Interviewer: What surface does the binder cover on this target, a hydrogenase-2 component protein from Gammaproteobacteria?

The target sequence is: MPDFVNGFQHNPAAQLETAFQAIAEREMQSLPFFQPQIPVSACGFQLFEHQWIGCMLTPWMLSLLVLPGPDQCWLRRTVGESLGLSLPCGDIRFTVGYVDGCGQYLASSLMSPLNKTLTAESMLSLAEQTVRMALSLPVVDGNMPASRGRRAFFHLS

The starting 91-residue minibinder is: MSEKIIGDNPEEMKKKLKEFLKKYGINDFEEFSVEKIFIDKEKNRIAILLKGYISKEYIDQVKEAFKKSDWDISYKEDPGGAYSGFLVLTQ

In silico complex, binder last:
């Protein structure tokens, strides 16, 4: 039997926040690197080339997440498996994760664990900035030329 | 009395942890799977951050080794983060 993961018809941000908030409360808040001043916030989630992409901020990490878009069906992969994706900013390596309530996602860690000196304001700003950067073409000399051909976000079955 | 697994820094803790597990028959605990160690001396708690794919069978072996000590041990996956998970030791 093939194992597949169905995509999200609507923005997954609220479901992600609910799922990660539950994890924060049940499993993570007792850990020495947990930063209680940092909120669980799904930042900047938007469709890009048929996939949901945004940043997940939690009291312990900031990560760029990719989730299946409307009418997509992803092959189920092993948690911890690594794969490369071509984003407008360049090639980025993602790790397969799973969260109860939302299922499989791809994550690229930006900061894990979070530094003790961080504020909620700074981290929320960084999360939004990171999504914008990930979806931007690289800056080159002079004009912004056409990229190295059309971006293929990734090939998923 | 129980054996203490407390070092002065993360590298020393990795060495002590590896020696402890080897003593109880776990010889495949690779130093490269331990990325960081956080010590909360006030709560007598240690969090060991593991990187890479880690099987349930391996985690069960580590938990069994710690049953012979004064440490309570649990394993938590690192949701959304860079690590496979965390071993949390509490005394």
């Amino acid at each position: 039997m093939p194992d597949f993961v169905n995509g999200f018809q609507h923005n997954p941000a609220a479901q992600l926040e609910t799922a990660f908030q539950a994890i924060a409360e049940r499993e993570m808040q007792s850990l020495p690197f947990f930063q209680p001043q940092i909120p669980v916030s799904a930042c900047g989630f938007q469709l890009f080339e048929h996939q949901w992409i945004g940043c997940m901020l939690t009291p312990w990490m900031l990560s760029l997440l990719v989730l299946p878009g409307p009418d997509q069906c992803w092959l189920r992969r092993t948690v911890g498996e690594s794969l490369g994706l071509s984003l407008p900013c360049g090639d980025i390596r993602f790790t397969v994760g799973y969260v109860d309530g939302c299922g499989q996602y791809l994550a690229s860690s930006l900061m894990s664990p979070l530094n003790k000196t961080l504020t909620a304001e700074s981290m929320l700003s960084l999360a939004e900035q990171t999504v914008r950067m990930a979806l931007s073409l690289p800056v080159v000399d002079g004009n912004m030329p056409a990229s190295r051909g059309r971006r293929a976000f990734f090939h998923l079955s | 009395m129980s054996e203490k697994i407390i070092g002065d820094n993360p590298e020393e803790m990795k060495k002590k942890l590896k020696e402890f597990l080897k003593k109880y028959g776990i010889n495949d605990f690779e130093e490269f799977s331990v990325e960081k160690i956080f010590i909360d001396k006030e709560k007598n708690r240690i969090a060991i951050l593991l990187k890479g794919y880690i099987s349930k069978e391996y985690i069960d072996q580590v938990k069994e080794a710690f049953k012979k000590s004064d440490w309570d041990i649990s394993y938590k996956e690192d949701p959304g983060g860079a690590y496979s998970g965390f071993l949390v030791l509490t005394q």

Designer: A patch of helix, strands and loops, mixing aromatic and polar side chains. The structures and binding effects here may be plausible, but all are computed rather than measured.

Interviewer: Is the binder's Lys76Arg variant stronger?

Designer: No, it is predicted to bind about as well. The start has no reliable placement on the target. Arg76, in binder strand 3, forms a salt bridge with target Glu27 but sits near target Arg26, so repulsion may offset the attraction. The start remains the baseline, the design each edit builds on.

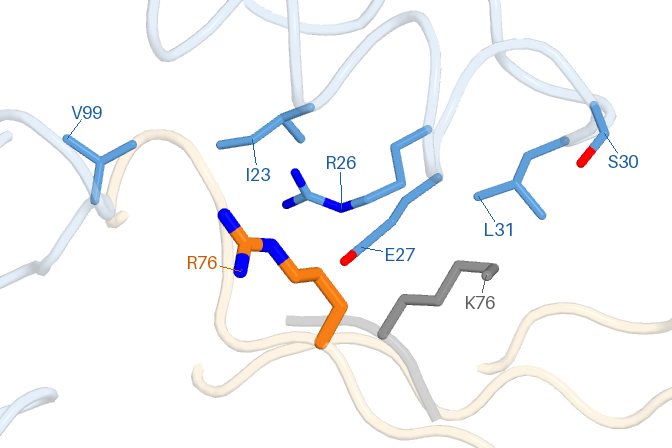
Lys76Arg near target Arg26 and Glu27, with the old side chain gray, the new orange and target residues blue. These views use one predicted model apiece and draw its polar contacts as dashes; a bond that most other predictions lack is treated as absent in the text.

Interviewer: How does Pro79Ser fare against the baseline?

Designer: It is predicted to fare worse. Serine may loosen a loop that proline stiffens, but neither version docks clearly enough to tell.

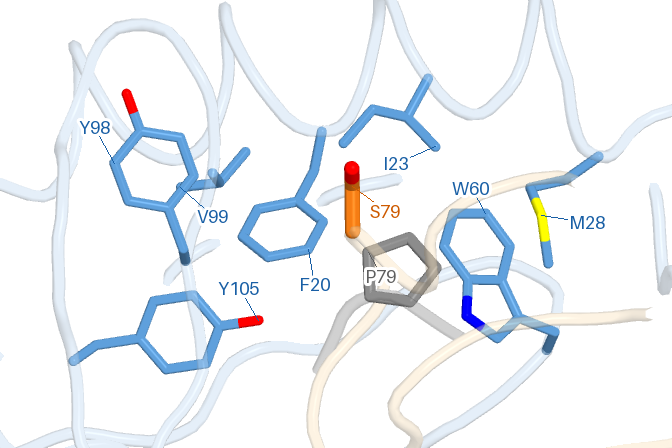
Pro79Ser near target Phe20, Trp60 and Tyr105.

Interviewer: Evaluate Leu49Tyr, Tyr83Phe and Phe86Trp together.

Designer: That design is expected to underperform. It enlarges side chains in strands 2 and 4 and removes a loop hydroxyl. Its placement is uncertain, and no single edit can be blamed.

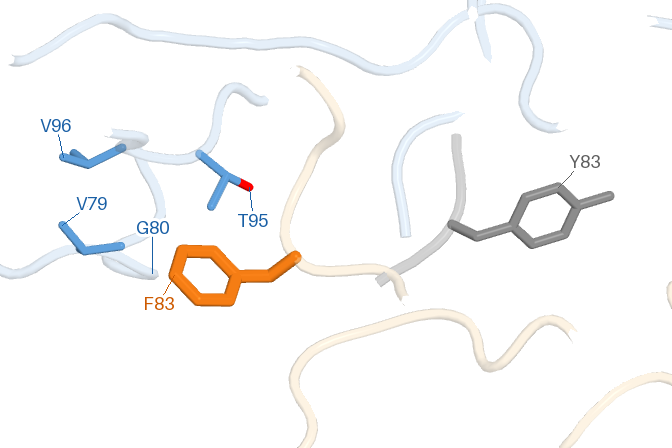
Tyr83Phe near target Val79 and Thr95, with the old binder overlaid on the new pose.

Interviewer: So if I introduce Ala82Ile, does binding go down?

Designer: Yes, predicted binding drops. This loop position gains a branched hydrophobic side chain, but there are no dependable contacts to explain the loss.

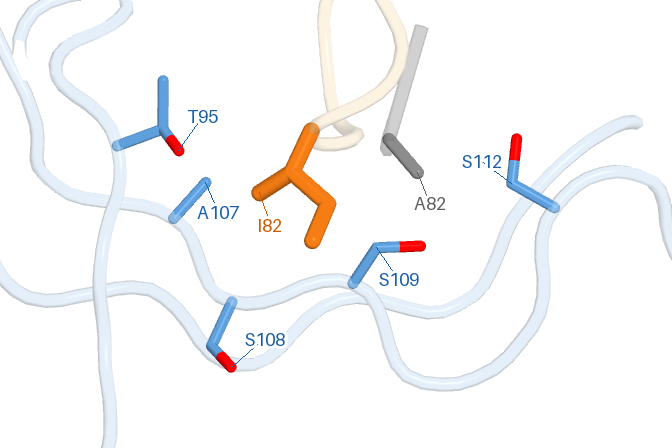
Ala82Ile near target Ser109 and Ser112.

Interviewer: Is Lys36Trp a stronger binder?

Designer: No, it is modelled as weaker. A bulky ring replaces a flexible, charged side chain in strand 1, and the binding geometry stays unresolved.

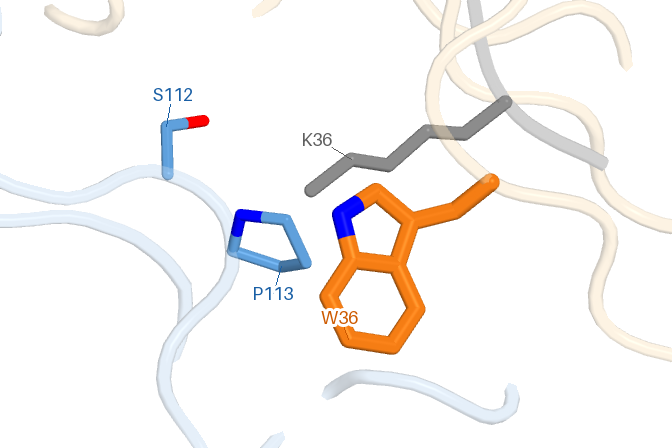
Lys36Trp near target Ser112 and Pro113.

Interviewer: How does a design with Asp40Lys, Lys68Asn and Gly80Asp fare?

Designer: Worse, by prediction. Charges change in strand 1, helix 3 and a loop, which also loses glycine's flexibility. With no settled pose, the cause is unclear.

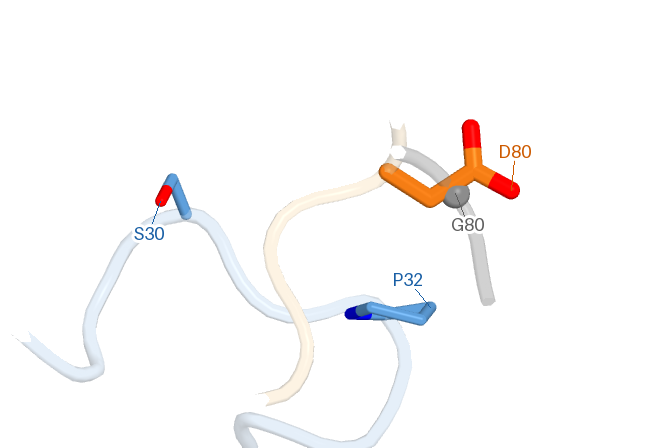
Gly80Asp near target Ser30 and Pro32, with the old binder overlaid on the new pose.

Interviewer: Evaluate Phe86Asp.

Designer: It is expected to underperform, so the start is still the baseline. Trading a ring for a charge in strand 4 may remove useful hydrophobic surface, though no trustworthy pose confirms it.

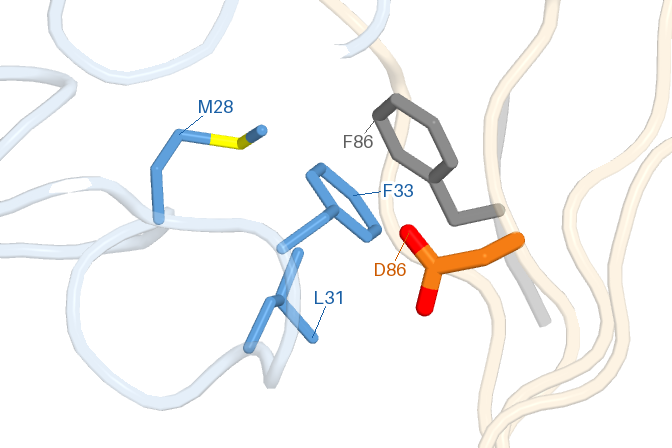
Phe86Asp near target Met28, Leu31 and Phe33.

Interviewer: If I introduce Phe38Met, does binding go down?

Designer: No, predicted binding goes up. The binder now takes a defined position, with Met38 in strand 1 resting against target Phe33 and Pro113. A slimmer hydrophobic side chain may fit where the ring cannot. This becomes the baseline.

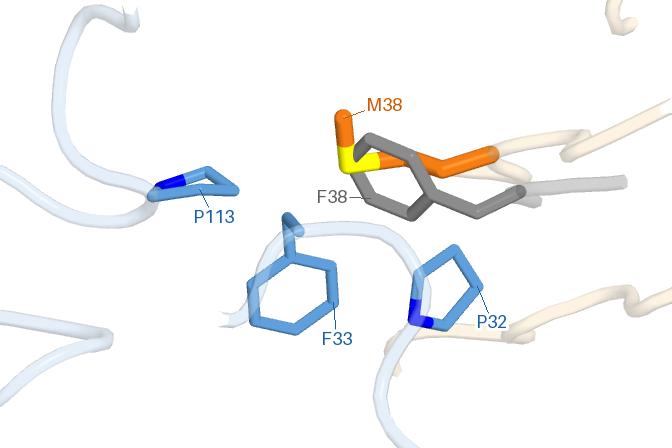
Phe38Met near target Pro32, Phe33 and Pro113.

Interviewer: Do Ala47Asp, Leu49Ile and Phe86Val make a stronger binder?

Designer: No, a far weaker one in the prediction. In the baseline, all three positions touch target Phe33, while Ala47 also meets target Pro32, Leu49 target Pro113, and Phe86 target Leu31. After the edits, the defined pose is gone. Adding charge and reshaping this hydrophobic cluster probably disrupts it, though the edits' effects cannot be separated.

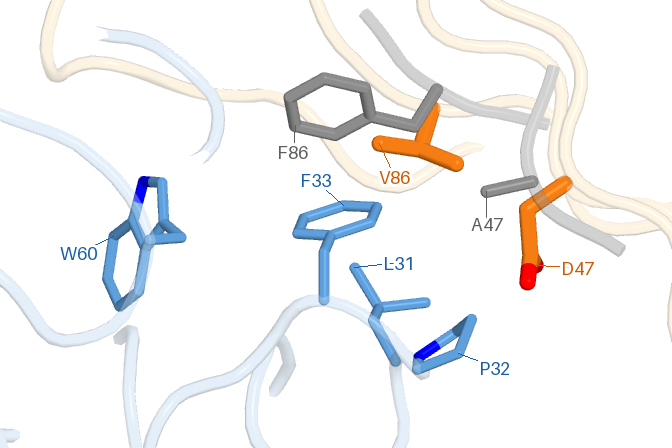
Phe86Val and Ala47Asp near target Leu31, Pro32 and Phe33.

Interviewer: How does Met38Ile fare?

Designer: It is predicted to fare far better. Ile38 keeps the contact with target Phe33 and gives up target Pro113, while binder Pro79 gains packing against target Met28. Phenylalanine, methionine and isoleucine are all hydrophobic, so shape probably decides, with the compact branch seating the binder best. Ile38 is carried forward.

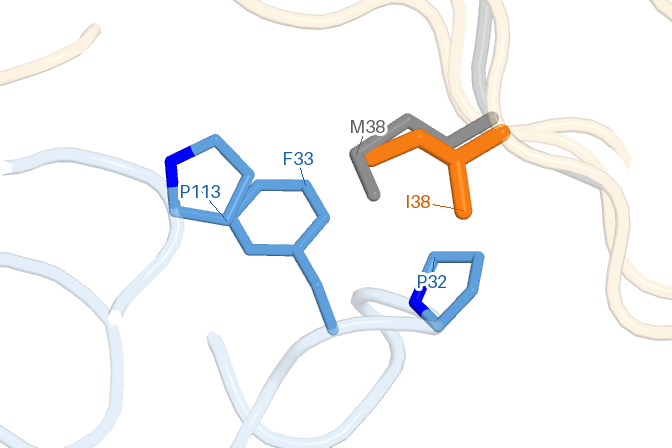
Met38Ile near target Pro32, Phe33 and Pro113.

Interviewer: Evaluate Ala82Glu.

Designer: It is expected to match the baseline, and is not kept. Alanine only grazes target Ser109 and Ser112, whereas glutamate lies against both and hydrogen-bonds to Ser109. Binder Asp78 loses its hydrogen bond to target Trp60, however, so the changes may cancel.

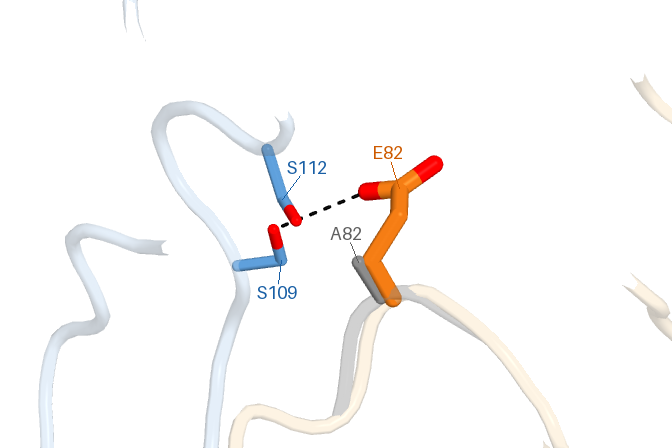
Ala82Glu near target Ser109 and Ser112.

Interviewer: With Lys36Met, does binding go down?

Designer: Yes, predicted binding drops sharply. Lys36 only brushes target Pro113, yet with methionine the binder loses its clear placement. That faint contact does not explain the loss. Since tryptophan also does worse here, lysine's charge or polarity may matter.

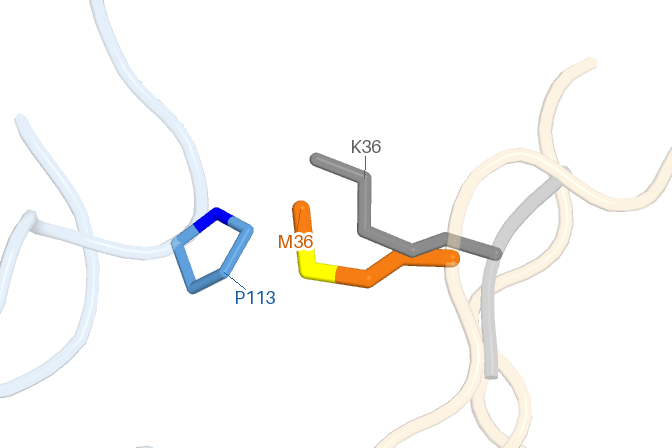
Lys36Met near target Pro113.

Interviewer: Is Asp78Glu a stronger binder?

Designer: No, it is computed to be far weaker. Asp78, in a loop, hydrogen-bonds to target Trp60. Glutamate instead leans on target Trp60 and Met61 and bonds to target Ser112, and the binder shifts. Its Lys76 and Tyr83 lose hydrogen bonds to the target backbone at Glu27 and Ser112. Its Pro79 backbone switches from target Tyr105 to Trp60, its Gly80 picks up Tyr105, and its Lys36 reaches target Phe33. One extra methylene seems to force a poorer arrangement despite the new contacts.

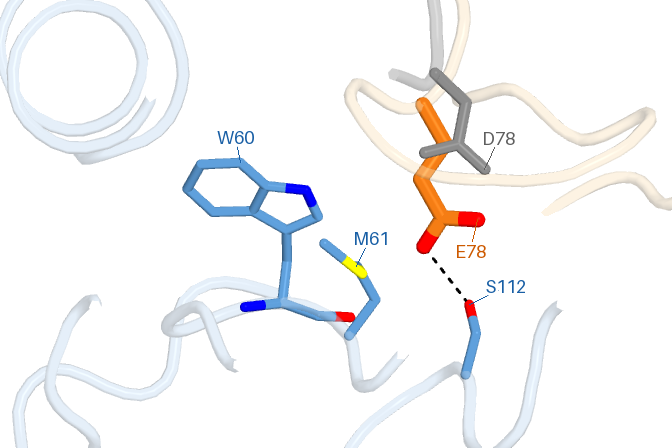
Asp78Glu near target Trp60, Met61 and Ser112.

Interviewer: How do Met13Phe, Lys16Arg and Glu77Tyr fare together?

Designer: Better, by prediction, and all three join the baseline. Positions 13 and 16, in helix 1, make no lasting target contact before or after. In the loop, Glu77 hardly reaches target Met28, whereas Tyr77 rests on target Val79 and hydrogen-bonds to the backbone of target Tyr98. Binder Lys76 gains a salt bridge with target Glu27, although binder Asp78 loses its bond to target Trp60 and binder Pro79 leaves target Met28. Tyrosine's ring and hydroxyl offer a plausible explanation, but no design isolates that edit.

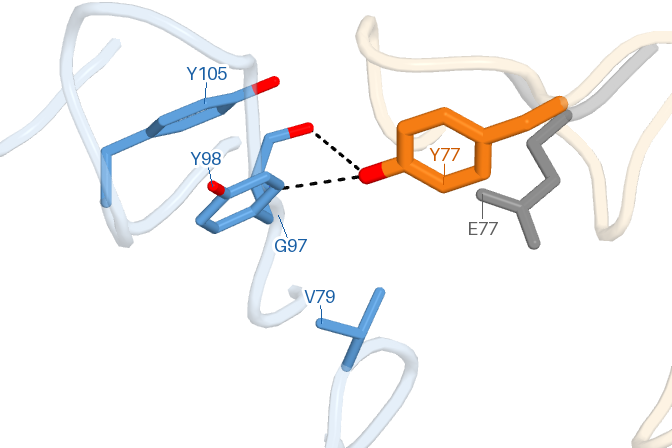
Glu77Tyr near target Val79 and Tyr98.

Interviewer: Evaluate Arg45Leu.

Designer: It is expected to underperform. Arg45, in strand 2, touches target Pro32 and hydrogen-bonds to the backbone of target Ser30; leucine keeps only the packing. Binder Ile38 gains target Pro32, but binder Ala47, Lys76 and Phe86 lose target Phe33, Met28 and Trp60, respectively. Arginine's bond may hold the wider interface in line.

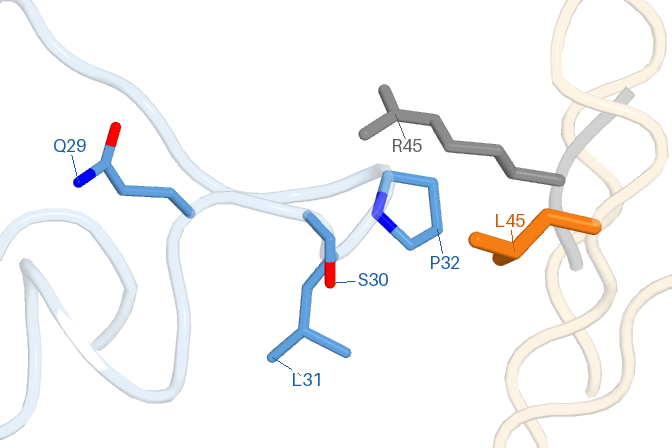
Arg45Leu near target Ser30 and Pro32.

Interviewer: Which design is best overall?

Designer: The one carrying Met13Phe, Lys16Arg, Phe38Ile and Glu77Tyr. It is predicted to bind far better than the start, with a confidently modelled interface.

Its sequence is: MSEKIIGDNPEEFKKRLKEFLKKYGINDFEEFSVEKIIIDKEKNRIAILLKGYISKEYIDQVKEAFKKSDWDISYKYDPGGAYSGFLVLTQ

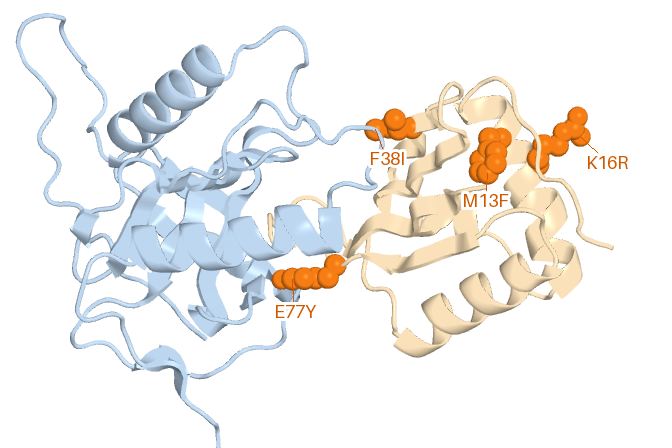
The final complex, with the target pale blue, the binder pale orange and side chains changed from the start as orange spheres.

Interviewer: What does this target want from a binder?

Designer: The predictions favor a hydrophobic strand face around target Phe33: compact Ile38, small Ala47, aliphatic Leu49 and aromatic Phe86, which also reaches target Met28, Leu31 and Trp60. Beside it, they favor long, positive side chains, with binder Arg45 bonding to the backbone of target Ser30 and binder Lys76 pairing with target Glu27.

In the binder's loop, they favor Tyr77 and Tyr83, which both pack and bond to target backbone, Pro79 against target Phe20 and Trp60, and Gly80, whose backbone bonds to target Ser63.

They disfavor hydrophobic replacements for binder Lys36 or Arg45, serine at 79, isoleucine at 82, lengthening Asp78 to glutamate and, probably, negative charge within the hydrophobic face.